Mutating a nanobody against a STAS/SEC14 domain protein

The target is a STAS/SEC14 domain-containing protein from Hyphomicrobiales: MSLHLQSVRVKTGSHDTEGLLIFADDLLVAVLVRLSDDHEEDAGKWFLEAGFDGADDPVQPKFVDLDEAQAWIYRRLGGH

The starting nanobody, numbered sequentially along its chain: QVQLQESGGGLVQPGGSLRLSCAASGRLFNLYVMSWFRQAPGKEREFVAVAIKPRMREFYADSVQGRFTVSRDDAKNTVYLQMNSLKPEDTAVYYCAIQRPTSSGGFKLYWGQGTQVTVSS

Co-folded model of the target and the binder:
């Protein structure tokens, strides 16, 4: 299993306009949105907007960078 | 248990438009993610657009943003791709894909047969 990251734009009317789709082989497993300056201390972090196939959490974590996000997603999909 | 049928492909001049359709049939529930991919000869399959339920979020590859629009008609279990301002580099076979949860907790991906889009003057 390998993760593929696809850059996208989020068109929601908010300042959170940068998005990332994460695929495992062709299956969409996560949607991340980069938090804008409106989020103060969390600005620039990656928010888990949606998760599938076990890459989900009711709390919806915020990741400081994409390395952290990918490690978290990989662990949730692999169960290790 | 899910069959997908694409239609609407064809030959069009640069700057033209086409509308692709993908009708789903079979056991049609939990169709949360409906996507379009494309593959040009000699290239890897690439993401084009996705429509996600329940809130109807739409995301696009940078190369098609502003030119293509994905939409869903859930009453007909159909996803559409409106392609405007077409360029020769949009020439590809376009595939519809749907992913559904399985009873074992994972997801399964279903693919259509593809429809050819050719942009040439």
């Amino acid at each position: 299993m390998s993760l593929h990251l696809q850059s996208v734009r989020v068109k929601t009317g908010s300042h959170d306009t940068e998005g990332l789709l994460i695929f495992a082989d062709d299956l969409l497993v996560a949607v991340l949105v980069r938090l804008s300056d409106d989020h103060e201390e969390d600005a620039g972090k990656w928010f888990l907007e949606a998760g599938f196939d076990g890459a989900d959490d009711p709390v919806q974590p915020k990741f400081v960078d994409l390395d952290e996000a990918q490690a978290w997603i990989y662990r949730r999909l692999g169960g290790h | 248990q899910v069959q997908l049928q694409e239609s609407g492909g064809g030959l069009v001049q640069p700057g033209g438009s086409l509308r692709l359709s993908c009708a789903a049939s079979g056991r049609l529930f939990n169709l949360y993610v409906m996507s379009w991919f494309r593959q040009a000869p000699g290239k890897e399959r690439e993401f084009v657009a996705v429509a996600i339920k329940p809130r109807m979020r739409e995301f696009y590859a940078d190369s098609v943003q502003g030119r293509f629009t994905v939409s869903r008609d859930d009453a007909k279990n159909t996803v559409y791709l409106q392609m405007n301002s077409l360029k020769p580099e949009d020439t590809a076979v376009y595939y519809c894909a749907i992913q559904r949860p399985t009873s074992s907790g994972g997801f399964k991906l279903y693919w259509g047969q593809g429809t050819q889009v050719t942009v040439s003057s």

Every structure here, and every gain or loss in binding, is computed rather than measured.

Given G105->V and L109->F in CDR3, predicted binding drops sharply. Originally, the binder's G105 grazes target D53 and its L109 rests against target D26. The larger side chains may crowd this loop, but the variant has no reliable pose to inspect, and the starting design remains the incumbent.

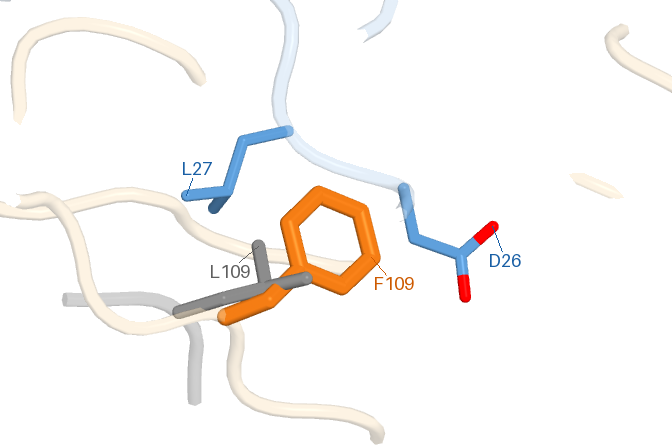
L109->F beside target D26 and L27, with the old side chain gray, the new one orange and target residues blue. Only one of the repeated predictions is pictured each time, with dashes for its possible hydrogen bonds; the text follows the consensus of the predictions, so the two can differ.

Bearing R57->S and F59->H in CDR2, the binder is predicted to bind less strongly. R57 forms a salt bridge with target E49, while F59 covers a hydrophobic patch of target V8, V10, L21 and V31. The new pose is uncertain, but serine lacks the charge and histidine is more polar, so either could cost something.

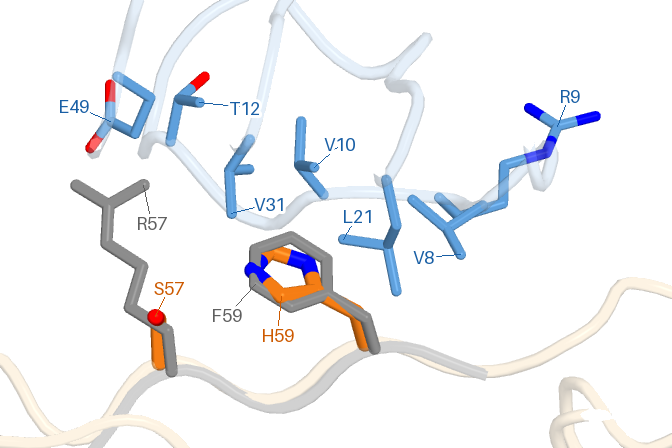
R57->S and F59->H near target V8, V10, L21, V31 and E49.

Once F59->D and L109->K are adopted, modelled binding is far looser, with no dependable pose. Lysine might seem a good partner for target D26, but aspartate puts a charge where F59 meets the hydrophobic patch, a plausible penalty.

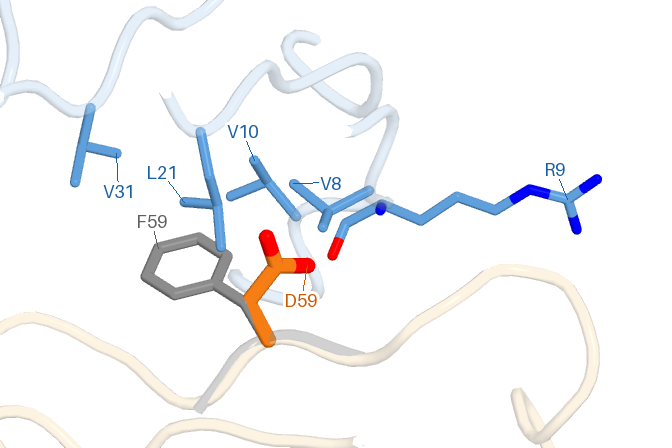
F59->D, laid onto the incumbent's pose, near target V8, V10, L21 and V31.

With F107->Y and L109->V in CDR3, predicted binding rises. Tyrosine keeps the ring's packing against target L27, F52 and D53, though the backbone hydrogen bond to D53 goes. The shorter valine touches target L27 as well as D26, and binder E58 gains a backbone hydrogen bond with target K11. The loop may simply settle better. Both mutations carry forward in the new incumbent.

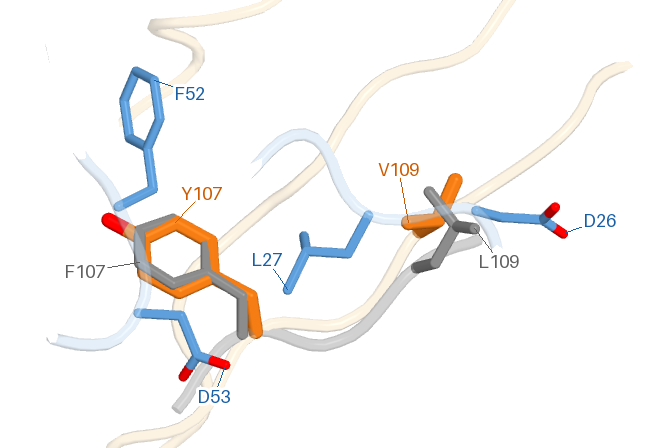
F107->Y and L109->V with target D26, L27, F52 and D53.

Carrying E58->P in CDR2 and V109->P, the binder is expected to bind less strongly. Position 58 loses its bond to target K11, and position 109 keeps target L27 but leaves D26. Binder Y60 and Q65 also let go of target R9. Proline restricts the backbone and cannot donate a hydrogen bond, which may outweigh new packing by binder I52 and M56.

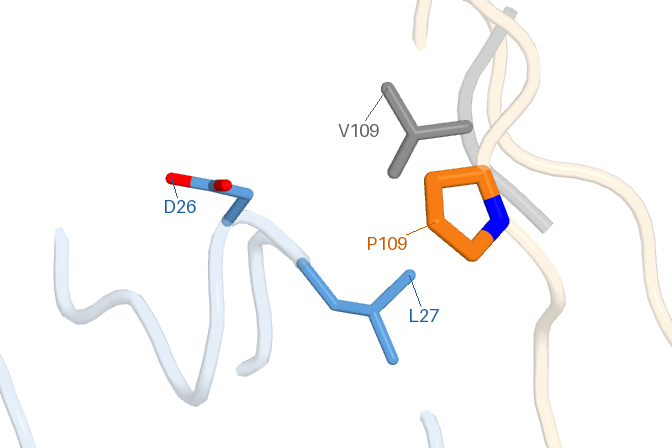
V109->P beside target D26 and L27.

After Q99->N and G106->R in CDR3, the modelled grip is much looser. The incumbent's Q99 lies against target L27 and L28 and hydrogen-bonds to the L28 backbone, while G106 only brushes target D53. Asparagine may fall short and arginine may crowd the loop, though no trustworthy pose shows either.

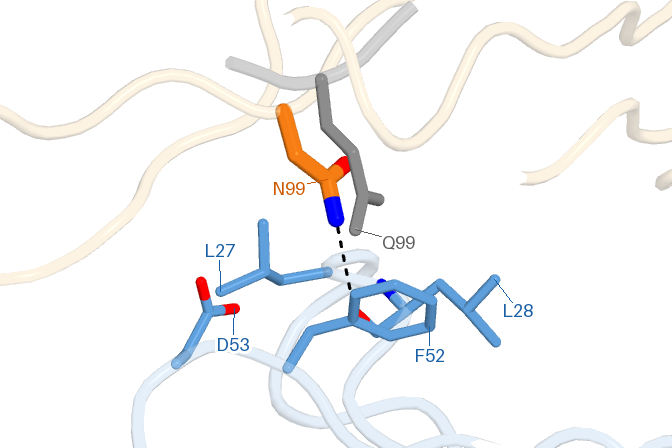
Q99->N near target L27, L28, F52 and D53.

Given V33->F in CDR1 and F59->D, computed binding falls steeply and the pose is unresolved. Binder V33 sits against target L28 and F52, where a ring may not fit, and aspartate again replaces a hydrophobic contact with a charge.

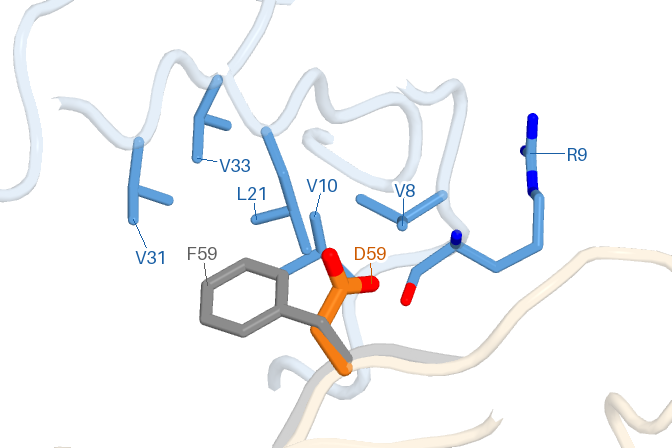
F59->D, laid onto the incumbent's pose, near target V8, V10, L21 and V31.

Bearing I52->F and F59->L in CDR2, the binder has a much lower predicted affinity. Its position 52 goes from a glancing touch to packing on target V31, A50 and F52. Leucine at 59 holds target V8 and V10 but loses V31. Hydrophobicity alone is apparently not enough here, though either mutation could be responsible.

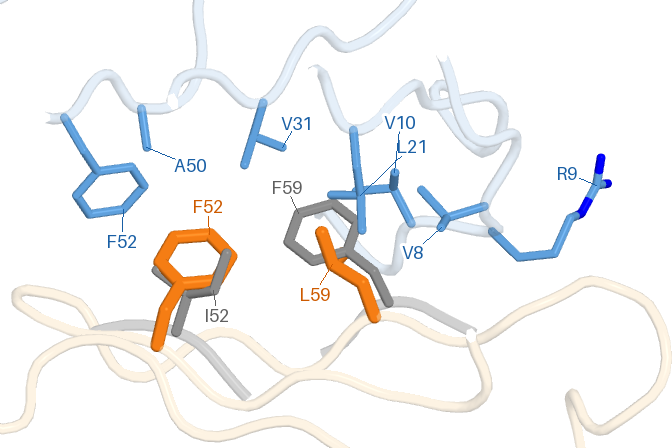
I52->F and F59->L with target V8, V10, V31, A50 and F52.

Once E58->T and V109->P are in, the binder is modelled to hold far more loosely. Threonine only skims target R9 and K11, without the backbone bond, and proline again gives up target D26. Both proline-109 designs lose these same contacts, so the two positions' effects cannot be separated.

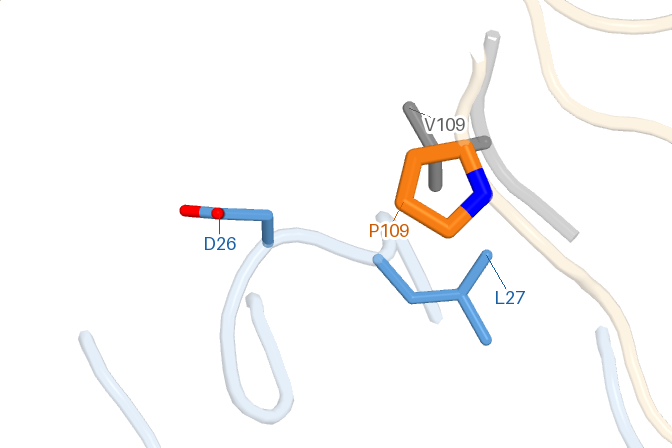
V109->P next to target D26 and L27.

With Y32->P in CDR1 and R100->D in CDR3, predicted binding goes up. Proline packs against target F52, which tyrosine scarcely reached, and its compact ring suits an aromatic face. Neither residue at 100 makes a lasting target contact, so contacts cannot explain any part that mutation plays. The pair is kept, and this design becomes the incumbent.

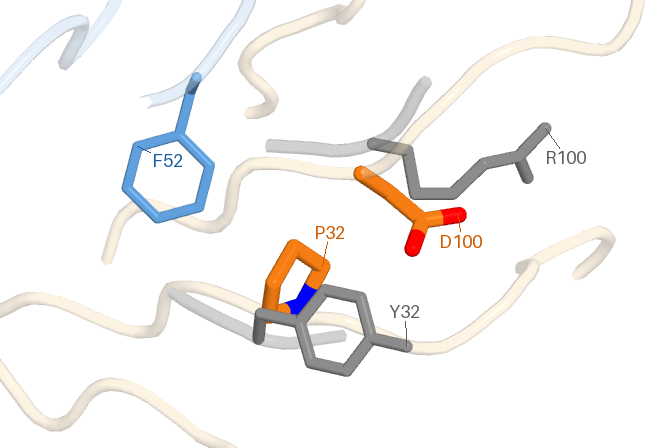
Y32->P and R100->D, shown with target F52.

Carrying V33->L and E58->R, the binder is predicted to bind far less strongly and cannot be placed reliably. Leucine adds bulk where valine meets target L28 and F52. E58 now only brushes target R9, V10 and K11, but arginine would bring positive charge near two basic residues.

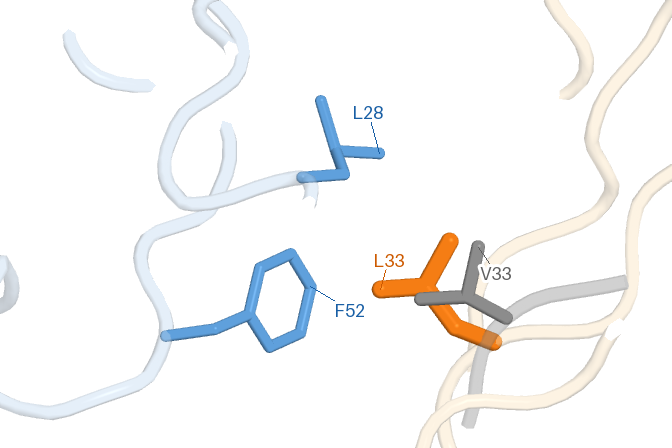
V33->L beside target L28 and F52.

After R57->W and Y107->W, modelled binding is much looser. Tryptophan at 57 packs on target E49 and A50 but forfeits arginine's salt bridge and hydrogen bond with E49. Tryptophan at 107 keeps its neighbours and regains the backbone bond to target D53. Elsewhere, binder I52 and F59 gain packing, while P32, F47 and Y60 lose target F52, V8 and R9 respectively. The added bulk may shift the whole fit.

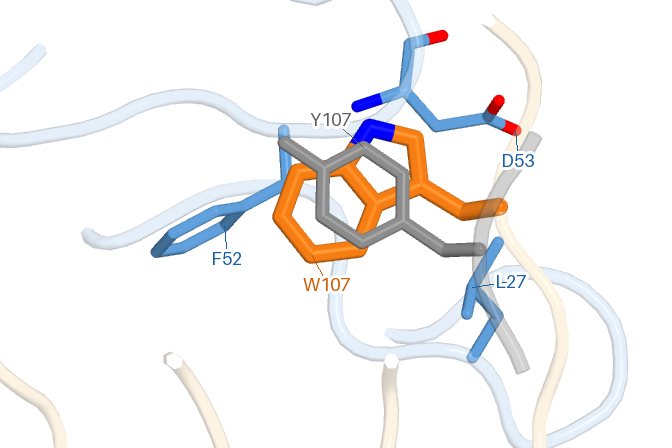
Y107->W with target L27, F52 and D53.

Given Q99->I and Y107->F, predicted binding plunges, leaving no credible pose. Phenylalanine already packed well at 107 in the starting design, so suspicion leans toward isoleucine, whose side chain cannot hydrogen-bond to target L28.

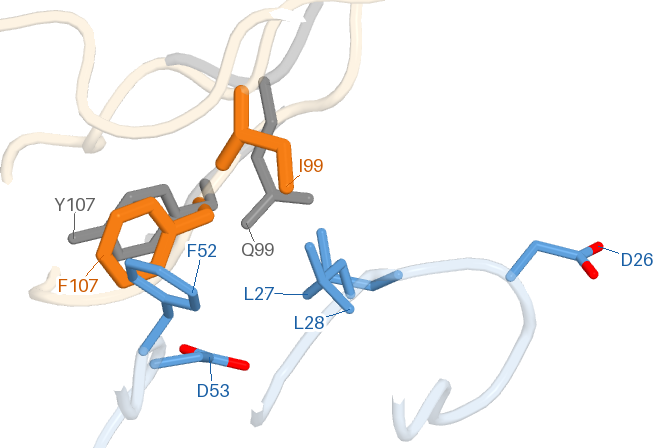
Q99->I and Y107->F near target D26, L27, L28, F52 and D53.

Bearing V33->Y and Y107->R, the binder is expected to bind much less strongly. Both original residues touch target F52. Arginine could in principle pair with target D53, but it removes an aromatic ring while tyrosine enlarges position 33. The pose is too uncertain to say more.

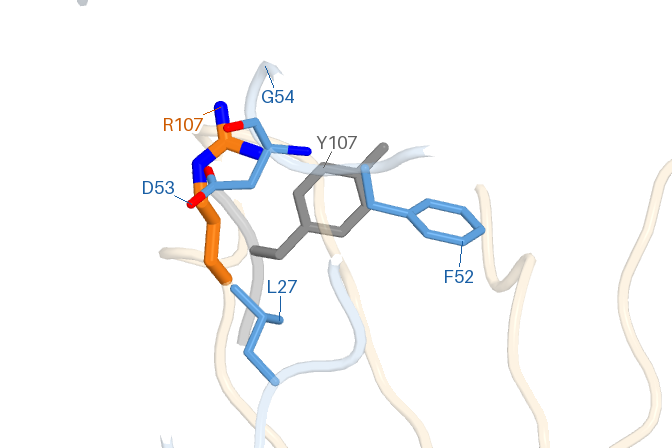
Y107->R, laid onto the incumbent's pose, near target L27, F52 and D53.

Once V50->M in CDR2 and Q99->M are adopted, computed binding is far looser. Methionine at 50 packs on target L21, which valine only grazed, and on V31. At 99 it loses all steady contact, including the bond to target L28. Binder V33, F47 and V109 also shed contacts, and new ones from I52, R57 and F59 apparently do not compensate.

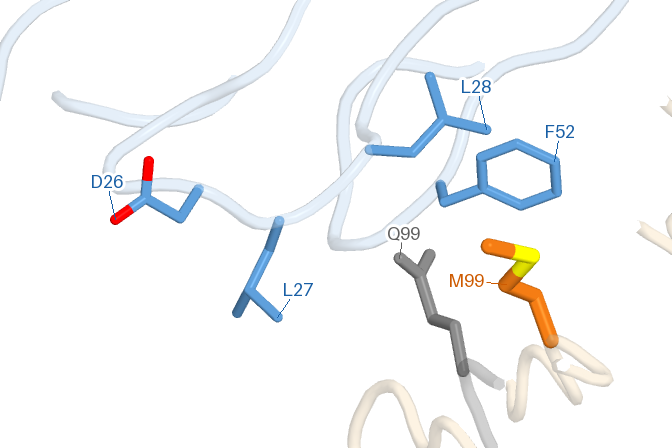
Q99->M near target D26, L27, L28 and F52.

With V33->F and E58->M, predicted binding drops heavily, without a settled pose. E58 has little contact to lose, which points tentatively to the ring crowding target L28 and F52. Every design that enlarges binder V33 fares similarly, though always alongside another mutation.

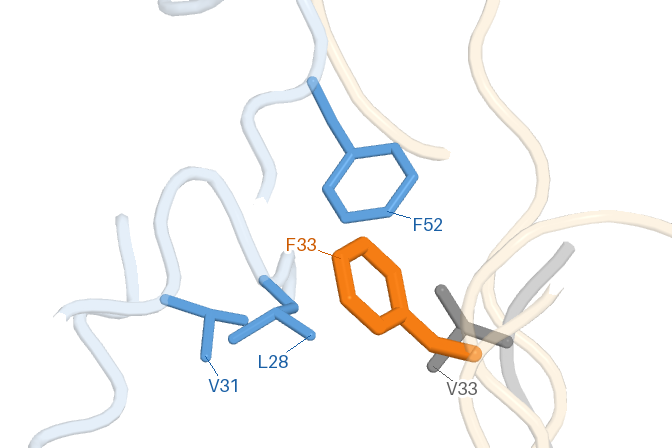
V33->F, laid onto the incumbent's pose, near target L28, V31 and F52.

Carrying F59->Y and V109->Y, the binder is predicted to bind far less strongly. One tyrosine brings a hydroxyl toward target V8, V10 and V31, and the other puts a large ring by target D26 and L27. Either might disturb the fit, but no firm pose emerges.

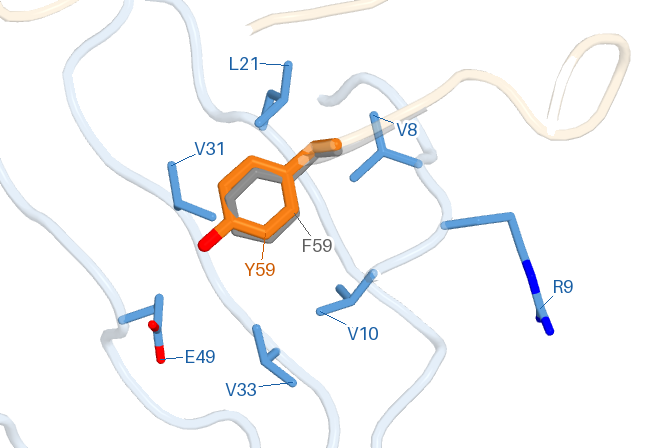
F59->Y near target V8, V10, L21 and V31.

The best design combines Y32->P, R100->D, F107->Y and L109->V. It is predicted to bind far better than the start, with moderate confidence in its interface.

Its sequence: QVQLQESGGGLVQPGGSLRLSCAASGRLFNLPVMSWFRQAPGKEREFVAVAIKPRMREFYADSVQGRFTVSRDDAKNTVYLQMNSLKPEDTAVYYCAIQDPTSSGGYKVYWGQGTQVTVSS

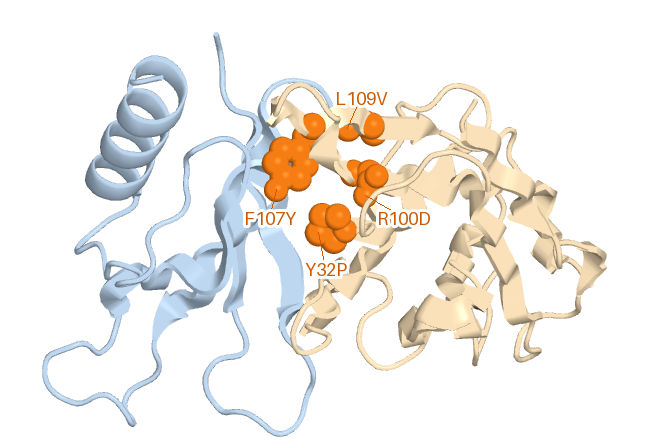
The final complex, with the target pale blue, the binder pale orange and the changed side chains as orange spheres.

The predictions favor a binder that covers two hydrophobic areas of the target's strands. On one, binder F59 meets target V8, V10 and V31, with framework F47 on Q6, V8 and L21, and F37 nearby on F23. On the other, around target L27, L28 and F52, they favor compact side chains at binder positions 32, 33 and 109, and an aromatic ring at 107, tyrosine in the best design.

They also favor keeping the polar anchors: binder R57 to target E49, Q99 to the L28 backbone, W111 to D26, and Y60, D62 and Q65 around R9. They lean against replacing F59, R57 or Q99, enlarging binder V33, and putting proline or a large ring at 109. Since the mutations all come in pairs, these preferences for individual positions remain inferences.